The target was a mobilization protein from Bacteroidaceae.

Target sequence: MTYSTDRNRRLKELTARFEASADRIRELQDAILENVGTMTPAELDRHLDALRAEQVRCDNIALELLSMTSSRKTEEYREKHRLRAETSRERIKY

Starting binder sequence: QEEIYKKIAEVLKPFKALLKADPEDEEAEEMGRKYLAGIRDGFSPAEWEFLQDFYDYVIYKREEKKKEKKKAKQ

Predicted structure:
């Protein structure tokens, strides 16, 4: 079964967005780990919040990619995504 | 709120130390894994998953360092 150039284009676009988000996550993790001993609590708080927000964005992209391939894996990933979204809200007061 | 960030920072300091340790020191990795498992009850499931993501990243970086050391010996 051959396939839609629209689907292939969407997959390539989503993959690129996923990779860019993953790169930003790694950059934040590097900055936090390198500087955790010297950051103020406010600086650490901001970096942790930015990291969790980026993880939520990355999870949304991954869910989109998975929805094109597997309902079982999508359900598993939705539960992990829900846990991450909860952590982000717990850090942000209202 | 500030209290939870202090708890996370105290866990991340040993992770930073593990990142700087010899990447071929597997005993250090096992001690880190056991440390993370031992503090699980002090965190919510969502917080625990967040800390595990950091540990996994540290291990990934250590593996990258091992690859570079092997490449340098060629």
């Amino acid at each position: 079964m051959t396939y839609s150039t629209d689907r292939n284009r969407r997959l390539k676009e989503l993959t690129a967005r996923f990779e860019a988000s993953a790169d930003r996550i790694r950059e934040l993790q590097d900055a936090i780990l390198e500087n955790v001993g010297t950051m103020t609590p406010a600086e650490l708080d901001r970096h942790l919040d930015a990291l969790r927000a980026e993880q939520v964005r990355c999870d949304n992209i991954a869910l989109e990619l998975l929805s094109m391939t597997s309902s079982r894996k999508t359900e598993e990933y939705r539960e992990k995504h829900r846990l991450r979204a909860e952590t982000s809200r717990e850090r942000i007061k209202y | 709120q500030e209290e939870i960030y202090k708890k996370i920072a105290e866990v991340l300091k040993p992770f930073k130390a593990l990142l700087k340790a010899d990447p071929e020191d597997e005993e250090a990795e096992e001690m880190g894994r056991k440390y993370l498992a031992g503090i699980r009850d002090g965190f919510s499931p969502a917080e625990w998953e967040f800390l595990q993501d950091f540990y996994d990243y540290v291990i990934y970086k250590r593996e990258e360092k091992k690859k570079e050391k092997k490449k340098a010996k060629q």

All structures and binding outcomes described here were predicted by computation, and none was measured experimentally.

## Trial 1: positions 53 and 72

Asp53Ser + Ala72Ser left predicted affinity essentially unchanged. Asp53, in the binder's third helix, had formed a salt bridge with target Arg84, whereas the serine only grazed target Gln29 and Gln55. Binder Glu49 took over the pairing with Arg84, which may have offset the loss. Position 72 had no stable target contact with either side chain. The starting sequence remained the working design.

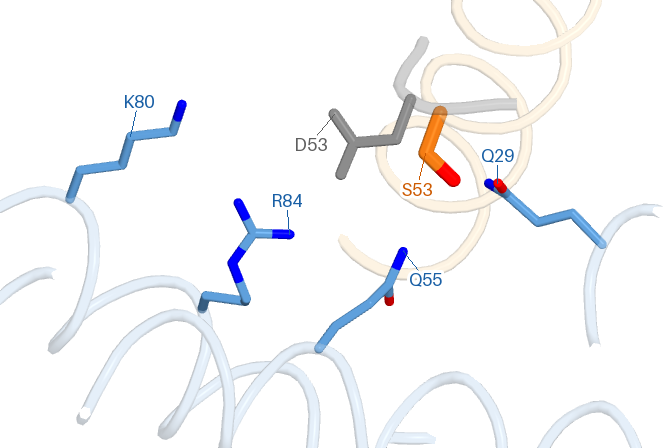
Asp53Ser near target Gln29, Gln55, Lys80 and Arg84, with the old side chain in gray, the new one in orange and target residues in blue. These views use one predicted model apiece and draw its polar contacts as dashes; the text counts only contacts that most of the models share.

## Trial 2: positions 5 and 58

Tyr5Lys + Val58Lys came out far behind in the prediction and was discarded. Tyr5, in the binder's first helix, had rested against target Asp45 and hydrogen-bonded to it, while Val58, in the third, had touched target Leu33. The variant could not be placed reliably on the target. Charged lysines were probably poor substitutes for these packing side chains, although the penalty could not be divided between them.

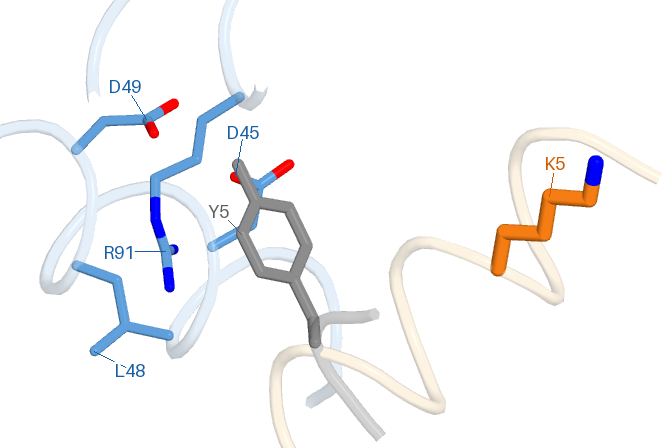
Tyr5Lys, with the variant laid onto the earlier pose, near target Asp45, Leu48, Asp49 and Arg91.

## Trial 3: positions 19 and 57

Leu19Lys + Tyr57Phe increased predicted affinity and became the working design. Leu19, in the first helix, had only brushed target Leu33, but the lysine formed a salt bridge with target Asp30. Phe57, in the third helix, lost the tyrosine's hydrogen bond to Asp30 while still lying against target Arg26, Gln29, Asp30 and Leu33. The mutations may have been complementary, with lysine supplying a charged partner for the aspartate as the hydroxyl was removed. Binder Tyr5, Leu12 and Glu47 also gained packing against target Leu44, Leu33 and Tyr94, respectively.

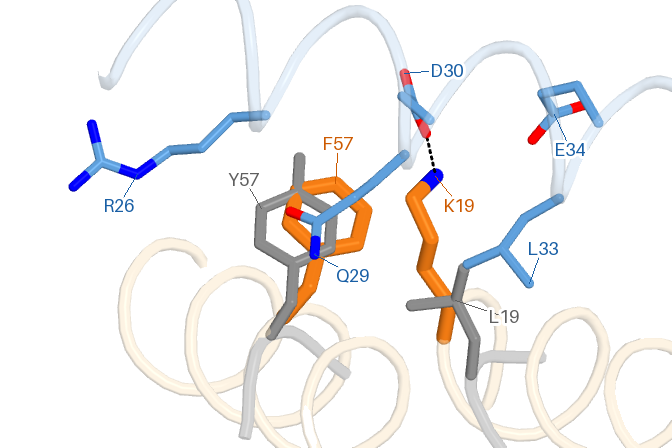
Tyr57Phe and Leu19Lys beside target Arg26, Gln29, Asp30, Leu33 and Glu34.

## Trial 4: positions 57 and 60

Phe57Lys + Tyr60Gln was expected to hurt binding severely and was not kept. Phe57 had covered the target surface from Arg26 to Leu33, and Tyr60, a helical turn further along, had leaned on Arg26. Without these rings, no dependable binding arrangement emerged. The loss of broad, flat packing surfaces was a plausible cause, perhaps compounded by placing a lysine near the positive Arg26.

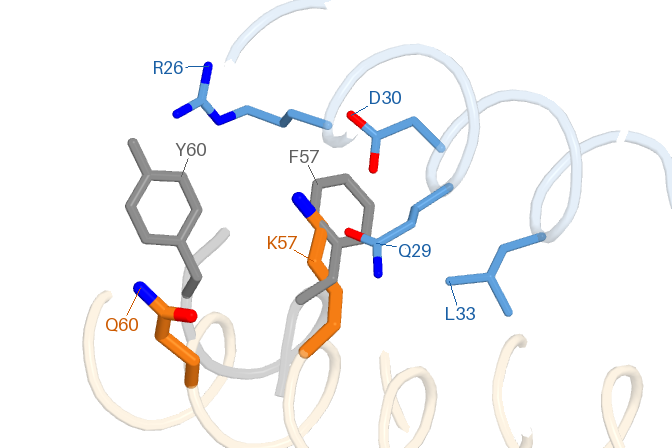
Phe57Lys and Tyr60Gln with target Arg26, Gln29, Asp30 and Leu33.

## Trial 5: positions 1 and 60

Gln1Ser + Tyr60Glu was about level with the working design by the score and was not adopted. Glu60 exchanged the tyrosine's packing on target Arg26 for a salt bridge, and the N-terminal serine lost a marginal contact with target Tyr94. Elsewhere, binder Glu49 reached target Lys80, while the contacts of binder Tyr5 with Leu44 and binder Glu47 with Tyr94 lapsed. A ring at position 60 thus appeared dispensable, at least when an acid replaced it.

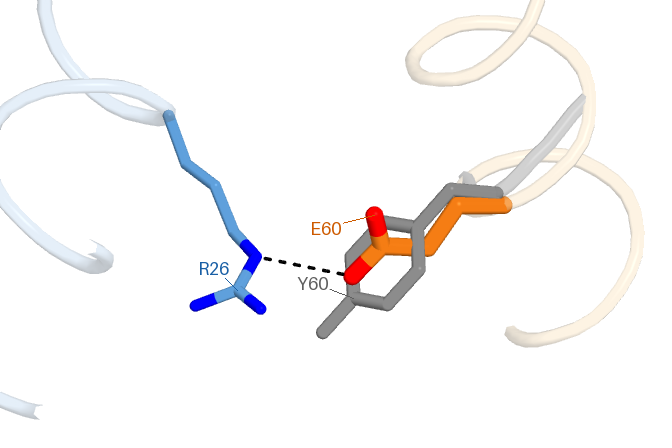
Tyr60Glu beside target Arg26.

## Trial 6: positions 12 and 47

Predicted affinity decreased sharply with Leu12Tyr + Glu47Asp, and the pair was rejected. Leu12, in the first helix, had fitted against target Leu33 and Val36. The tyrosine reached Ile32 as well, but the binder shifted and its Tyr5 lost contact with target Leu48. In the third helix, the shorter Asp47 no longer met target Tyr94. The shift suggested that tyrosine was too bulky for this hydrophobic site, though neither mutation was tested alone.

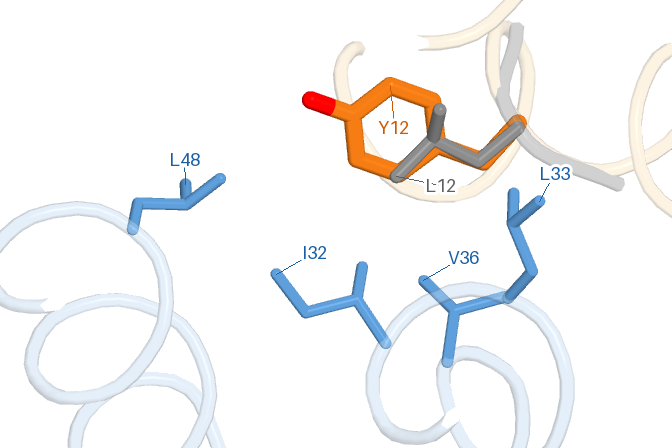
Leu12Tyr, with the old binder laid onto the new pose, among target Ile32, Leu33, Val36 and Leu48.

## Trial 7: positions 4 and 16

Ile4Phe + Lys16Tyr, both in the first helix, came out behind in the prediction and was set aside. Phe4 lay against target Thr87 and Arg91, where isoleucine had touched Tyr94. Tyr16 preserved the lysine's packing on target Leu33 and Glu34 but lost its hydrogen bond to the Glu34 backbone. Binder Glu47 also left Tyr94 and approached the like-charged target Glu90, and binder Glu2 lost target Pro41. These changes may have outweighed a new backbone hydrogen bond from binder Ala46 to Thr87.

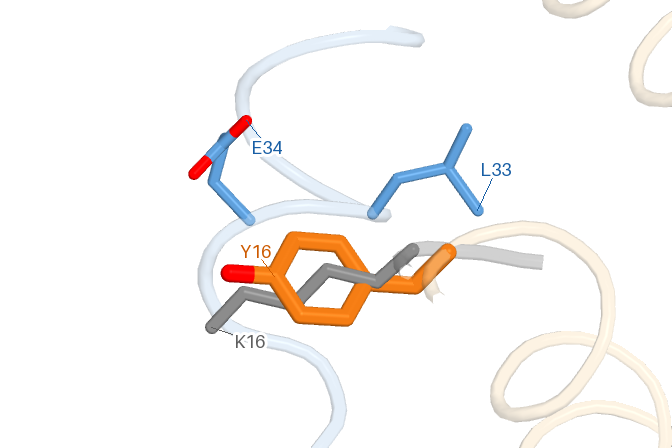
Lys16Tyr beside target Leu33 and Glu34.

## Trial 8: positions 50 and 53

Phe50Leu + Asp53Ser was superior by the score, and both mutations entered the working design. Phe50, in the third helix, had contacted target Leu48, Arg52 and Arg91, whereas the smaller leucine settled against Leu48 and Leu51. Ser53 retained the bonding that aspartate showed in this background, hydrogen-bonding to target Gln55 and, through the backbone, to Gln29. Binder Glu47 lost its contact with target Tyr94.

Because Asp53Ser had made little difference in trial 1, a better fit of leucine to the nonpolar patch was the likelier explanation. That trial had used another background and partner mutation, however, so the attribution remained tentative.

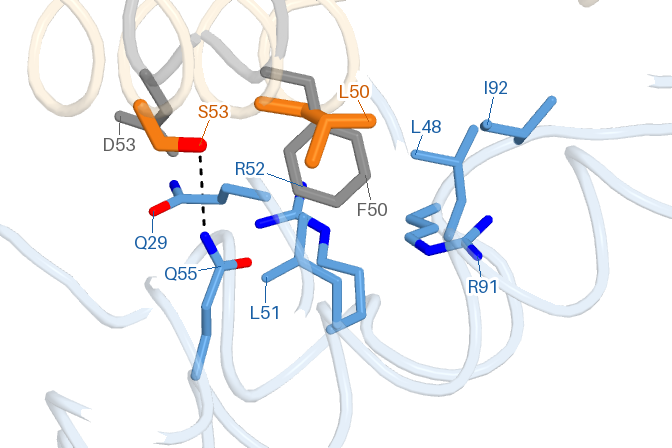
Phe50Leu and Asp53Ser among target Gln29, Leu48, Leu51, Arg52, Gln55 and Arg91.

## Trial 9: positions 54 and 58

Phe54Leu + Val58Tyr caused a large decrease in predicted affinity and was discarded. Phe54 had occupied the middle of the interface, spanning target Gln29, Ile32, Leu33, Leu48 and Leu51, while Val58 had only skimmed Leu33. The prediction gave no trustworthy placement for the variant. Leucine may have underfilled the central site, tyrosine may have crowded its edge, or both.

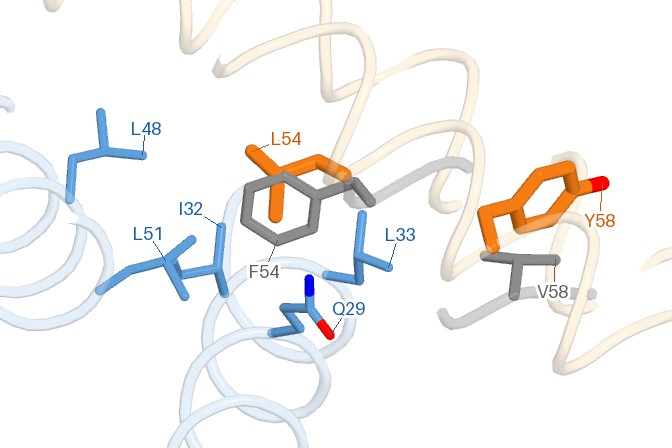
Phe54Leu and Val58Tyr with target Gln29, Ile32, Leu33, Leu48 and Leu51.

## Trial 10: positions 6 and 60

Lys6Ile + Tyr60Glu was expected neither to help nor to hurt, and the working design stood. Ile6, in the first helix, made glancing contact with target Pro41, where lysine had had no steady partner. Glu60 kept the packing against target Arg26 and added a salt bridge, and binder Leu50 reached target Arg52. These additions brought no evident benefit, possibly because exposed salt bridges compete with water.

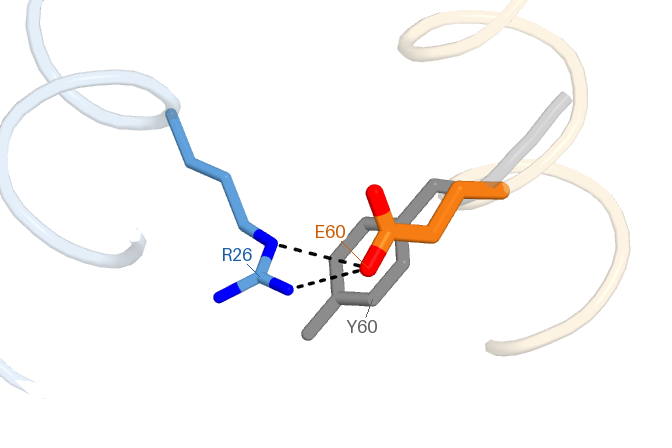
Tyr60Glu next to target Arg26.

## Trial 11: positions 41 and 60

Asp41Gly + Tyr60Glu produced no clear change in predicted affinity and was not retained. Binder position 41, in the second helix, engaged the target neither before nor after mutation. Glu60 again traded packing for a salt bridge with target Arg26, while binder Ser53 lost its hydrogen bond to target Gln55. Glutamate and tyrosine appeared to be comparable partners for the arginine.

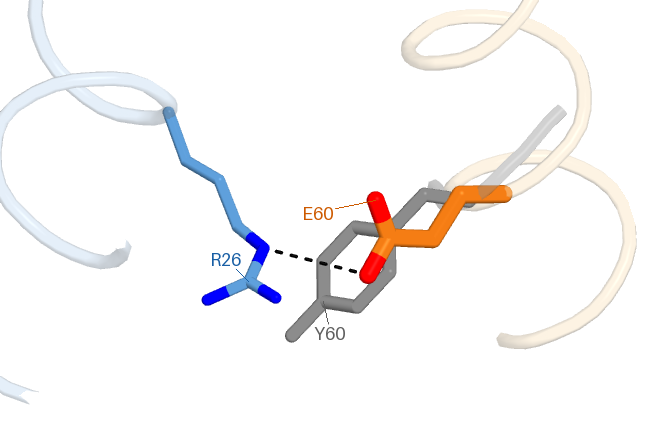
Tyr60Glu and its target neighbor Arg26.

## Trial 12: positions 14 and 69

Pro14Val + Lys69Leu came out roughly even in the prediction, leaving the working design as it was. Neither position, in the first and third helices respectively, had a lasting target contact, so the new hydrophobic side chains presumably had nothing to bind. Binder Tyr5 gained packing and a hydrogen bond with target Arg91, and binder Glu49 touched target Lys80, without apparent advantage.

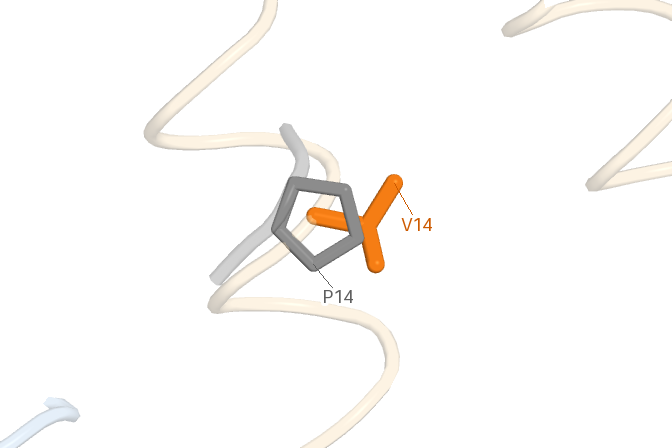
Pro14Val, with no target residue close enough to be drawn.

## Trial 13: positions 33 and 41

Arg33Lys + Asp41Gly was indistinguishable from the working design by the score and was not carried forward. Both sites lay in the binder's second helix and made no sustained contact with the target, which probably explained their tolerance. The hydrogen bond between binder Tyr5 and target Arg91 appeared here too.

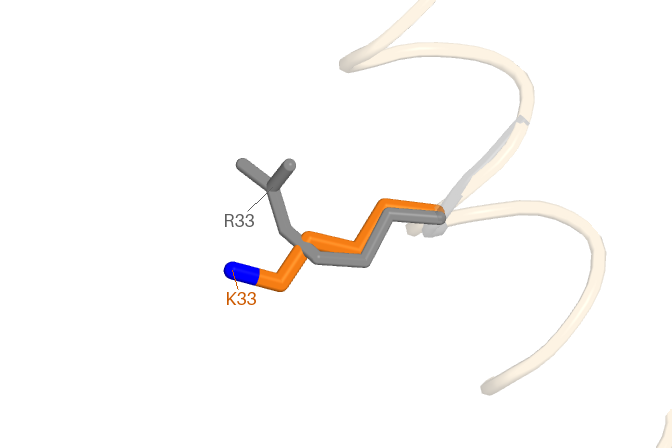
Binder mutation Arg33Lys, with no target residue within drawing range.

## Trial 14: positions 1 and 53

Gln1Ile + Ser53Tyr was expected to hurt binding and was rejected. Ile1 just reached target Tyr94, whereas the glutamine had had no steady contact. Tyr53 lay against target Ile25, Gln29 and Gln55 and kept the backbone hydrogen bond to Gln29, but lost the serine's bond to Gln55. Since serine and aspartate had both been accommodated, this site may have suited a small polar side chain better than a large ring.

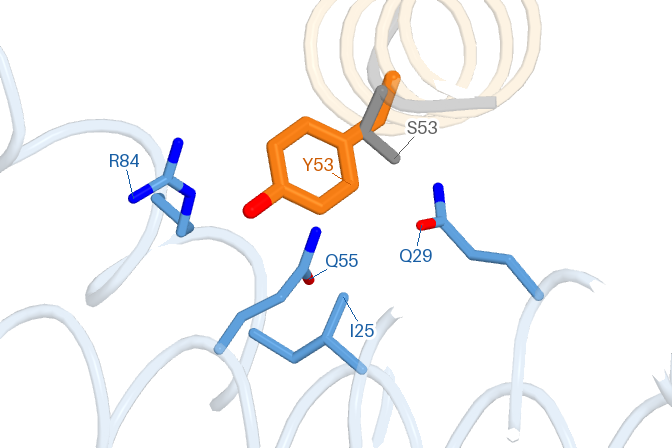
Ser53Tyr among target Ile25, Gln29, Gln55 and Arg84.

## Trial 15: positions 1 and 64

With Gln1Ser + Glu64Lys, predicted affinity held steady, and neither mutation was kept. The N-terminus and position 64, in the third helix, remained free of stable target contacts, so even the charge reversal seemed to matter little. Binder Tyr5, Lys6 and Pro45 picked up contacts with target Arg91, Pro41 and Leu83, respectively, to no clear effect.

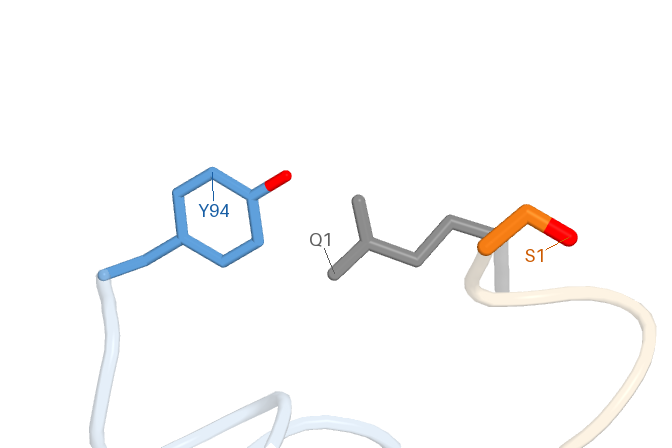
Gln1Ser near target Tyr94.

## Trial 16: positions 19 and 46

Lys19Leu + Ala46Ser tied approximately with the working design in the prediction and was not adopted. Restoring leucine removed the salt bridges that Lys19 had by then formed with target Asp30 and Glu34, leaving faint contact with Asp30 and Leu33. Ser46, early in the third helix, kept alanine's backbone hydrogen bond to target Arg52, touched Leu83 and hydrogen-bonded to Thr87. Binder Tyr5, Lys6 and Leu50 also gained packing. Either the gains balanced the loss, or the salt bridges had contributed little.

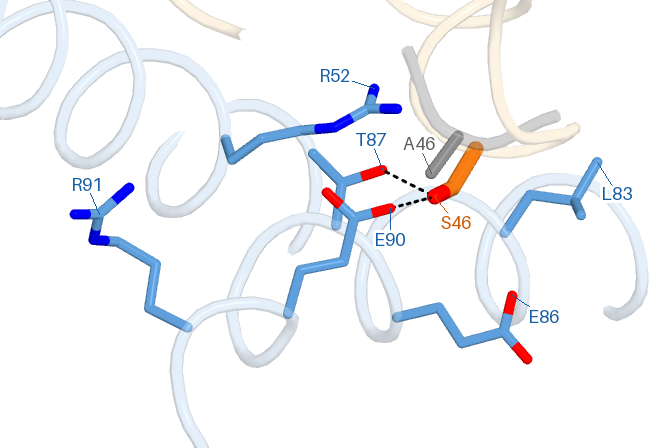
Ala46Ser near target Arg52, Leu83, Thr87 and Arg91.

## Trial 17: positions 1 and 57

Gln1Phe + Phe57His was inferior by the score and was discarded. Position 1 still had no stable target contact. His57 lay against target Arg26 and Gln29 and hydrogen-bonded to Gln29 and Asp30, but lost the phenylalanine's packing on Asp30 and Leu33. A new salt bridge from binder Lys61 to Asp30 did not make up the difference. Together with trials 3 and 4, this suggested that nonpolar coverage mattered more here than hydrogen bonding.

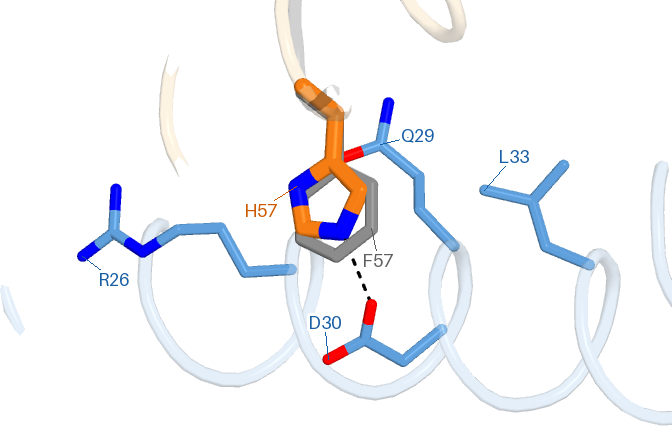
Phe57His beside target Arg26, Gln29, Asp30 and Leu33.

## The resulting design

The best design was that of trial 8, carrying Leu19Lys + Phe50Leu + Asp53Ser + Tyr57Phe. It came out far ahead of the starting sequence in the prediction, and its interface was modelled with confidence.

Final binder sequence: QEEIYKKIAEVLKPFKALKKADPEDEEAEEMGRKYLAGIRDGFSPAEWELLQSFYDFVIYKREEKKKEKKKAKQ

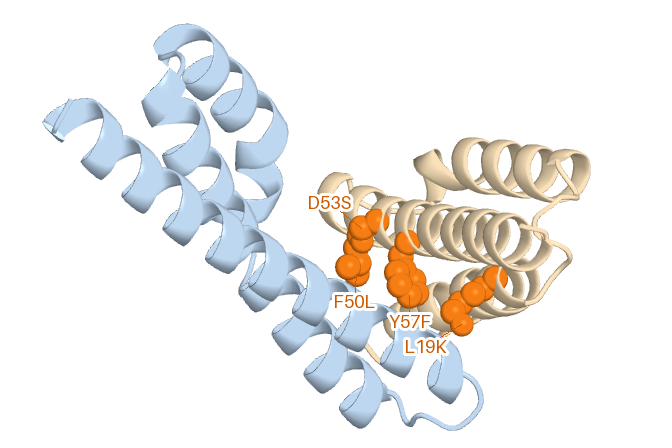
The whole final complex, with the target in pale blue, the binder in pale orange and side chains that differ from the start as orange spheres.

## What the predictions favored

The predictions favored a hydrophobic core, built from the binder's first and third helices, over target Ile32, Leu33, Val36, Leu48 and Leu51. Binder Phe54 sat at its center, accompanied by aliphatic Ile8, Leu12 and Leu50. Aromatic rings flanked it, with Tyr5 against target Pro41, Leu44, Asp45 and Leu48, and Phe57 across Arg26, Gln29, Asp30 and Leu33.

Around this core, binder Lys16, Lys19 and Lys20 faced the acidic patch of target Asp30 and Glu34, although Lys19 appeared replaceable. Binder Glu49 paired with target Arg84, the small polar Ser53 bonded to Gln29 and Gln55, and either tyrosine or glutamate at position 60 suited Arg26.

The predictions disfavored variants with lysine at binder positions 5, 57 or 58, a smaller side chain at 54, histidine at 57, phenylalanine at 4, or tyrosine at 12, 16, 53 or 58. Since mutations were always paired, each of these cautions remained an inference. Overall, predicted affinity appeared to depend more on well-fitted nonpolar packing than on added contacts at the rim.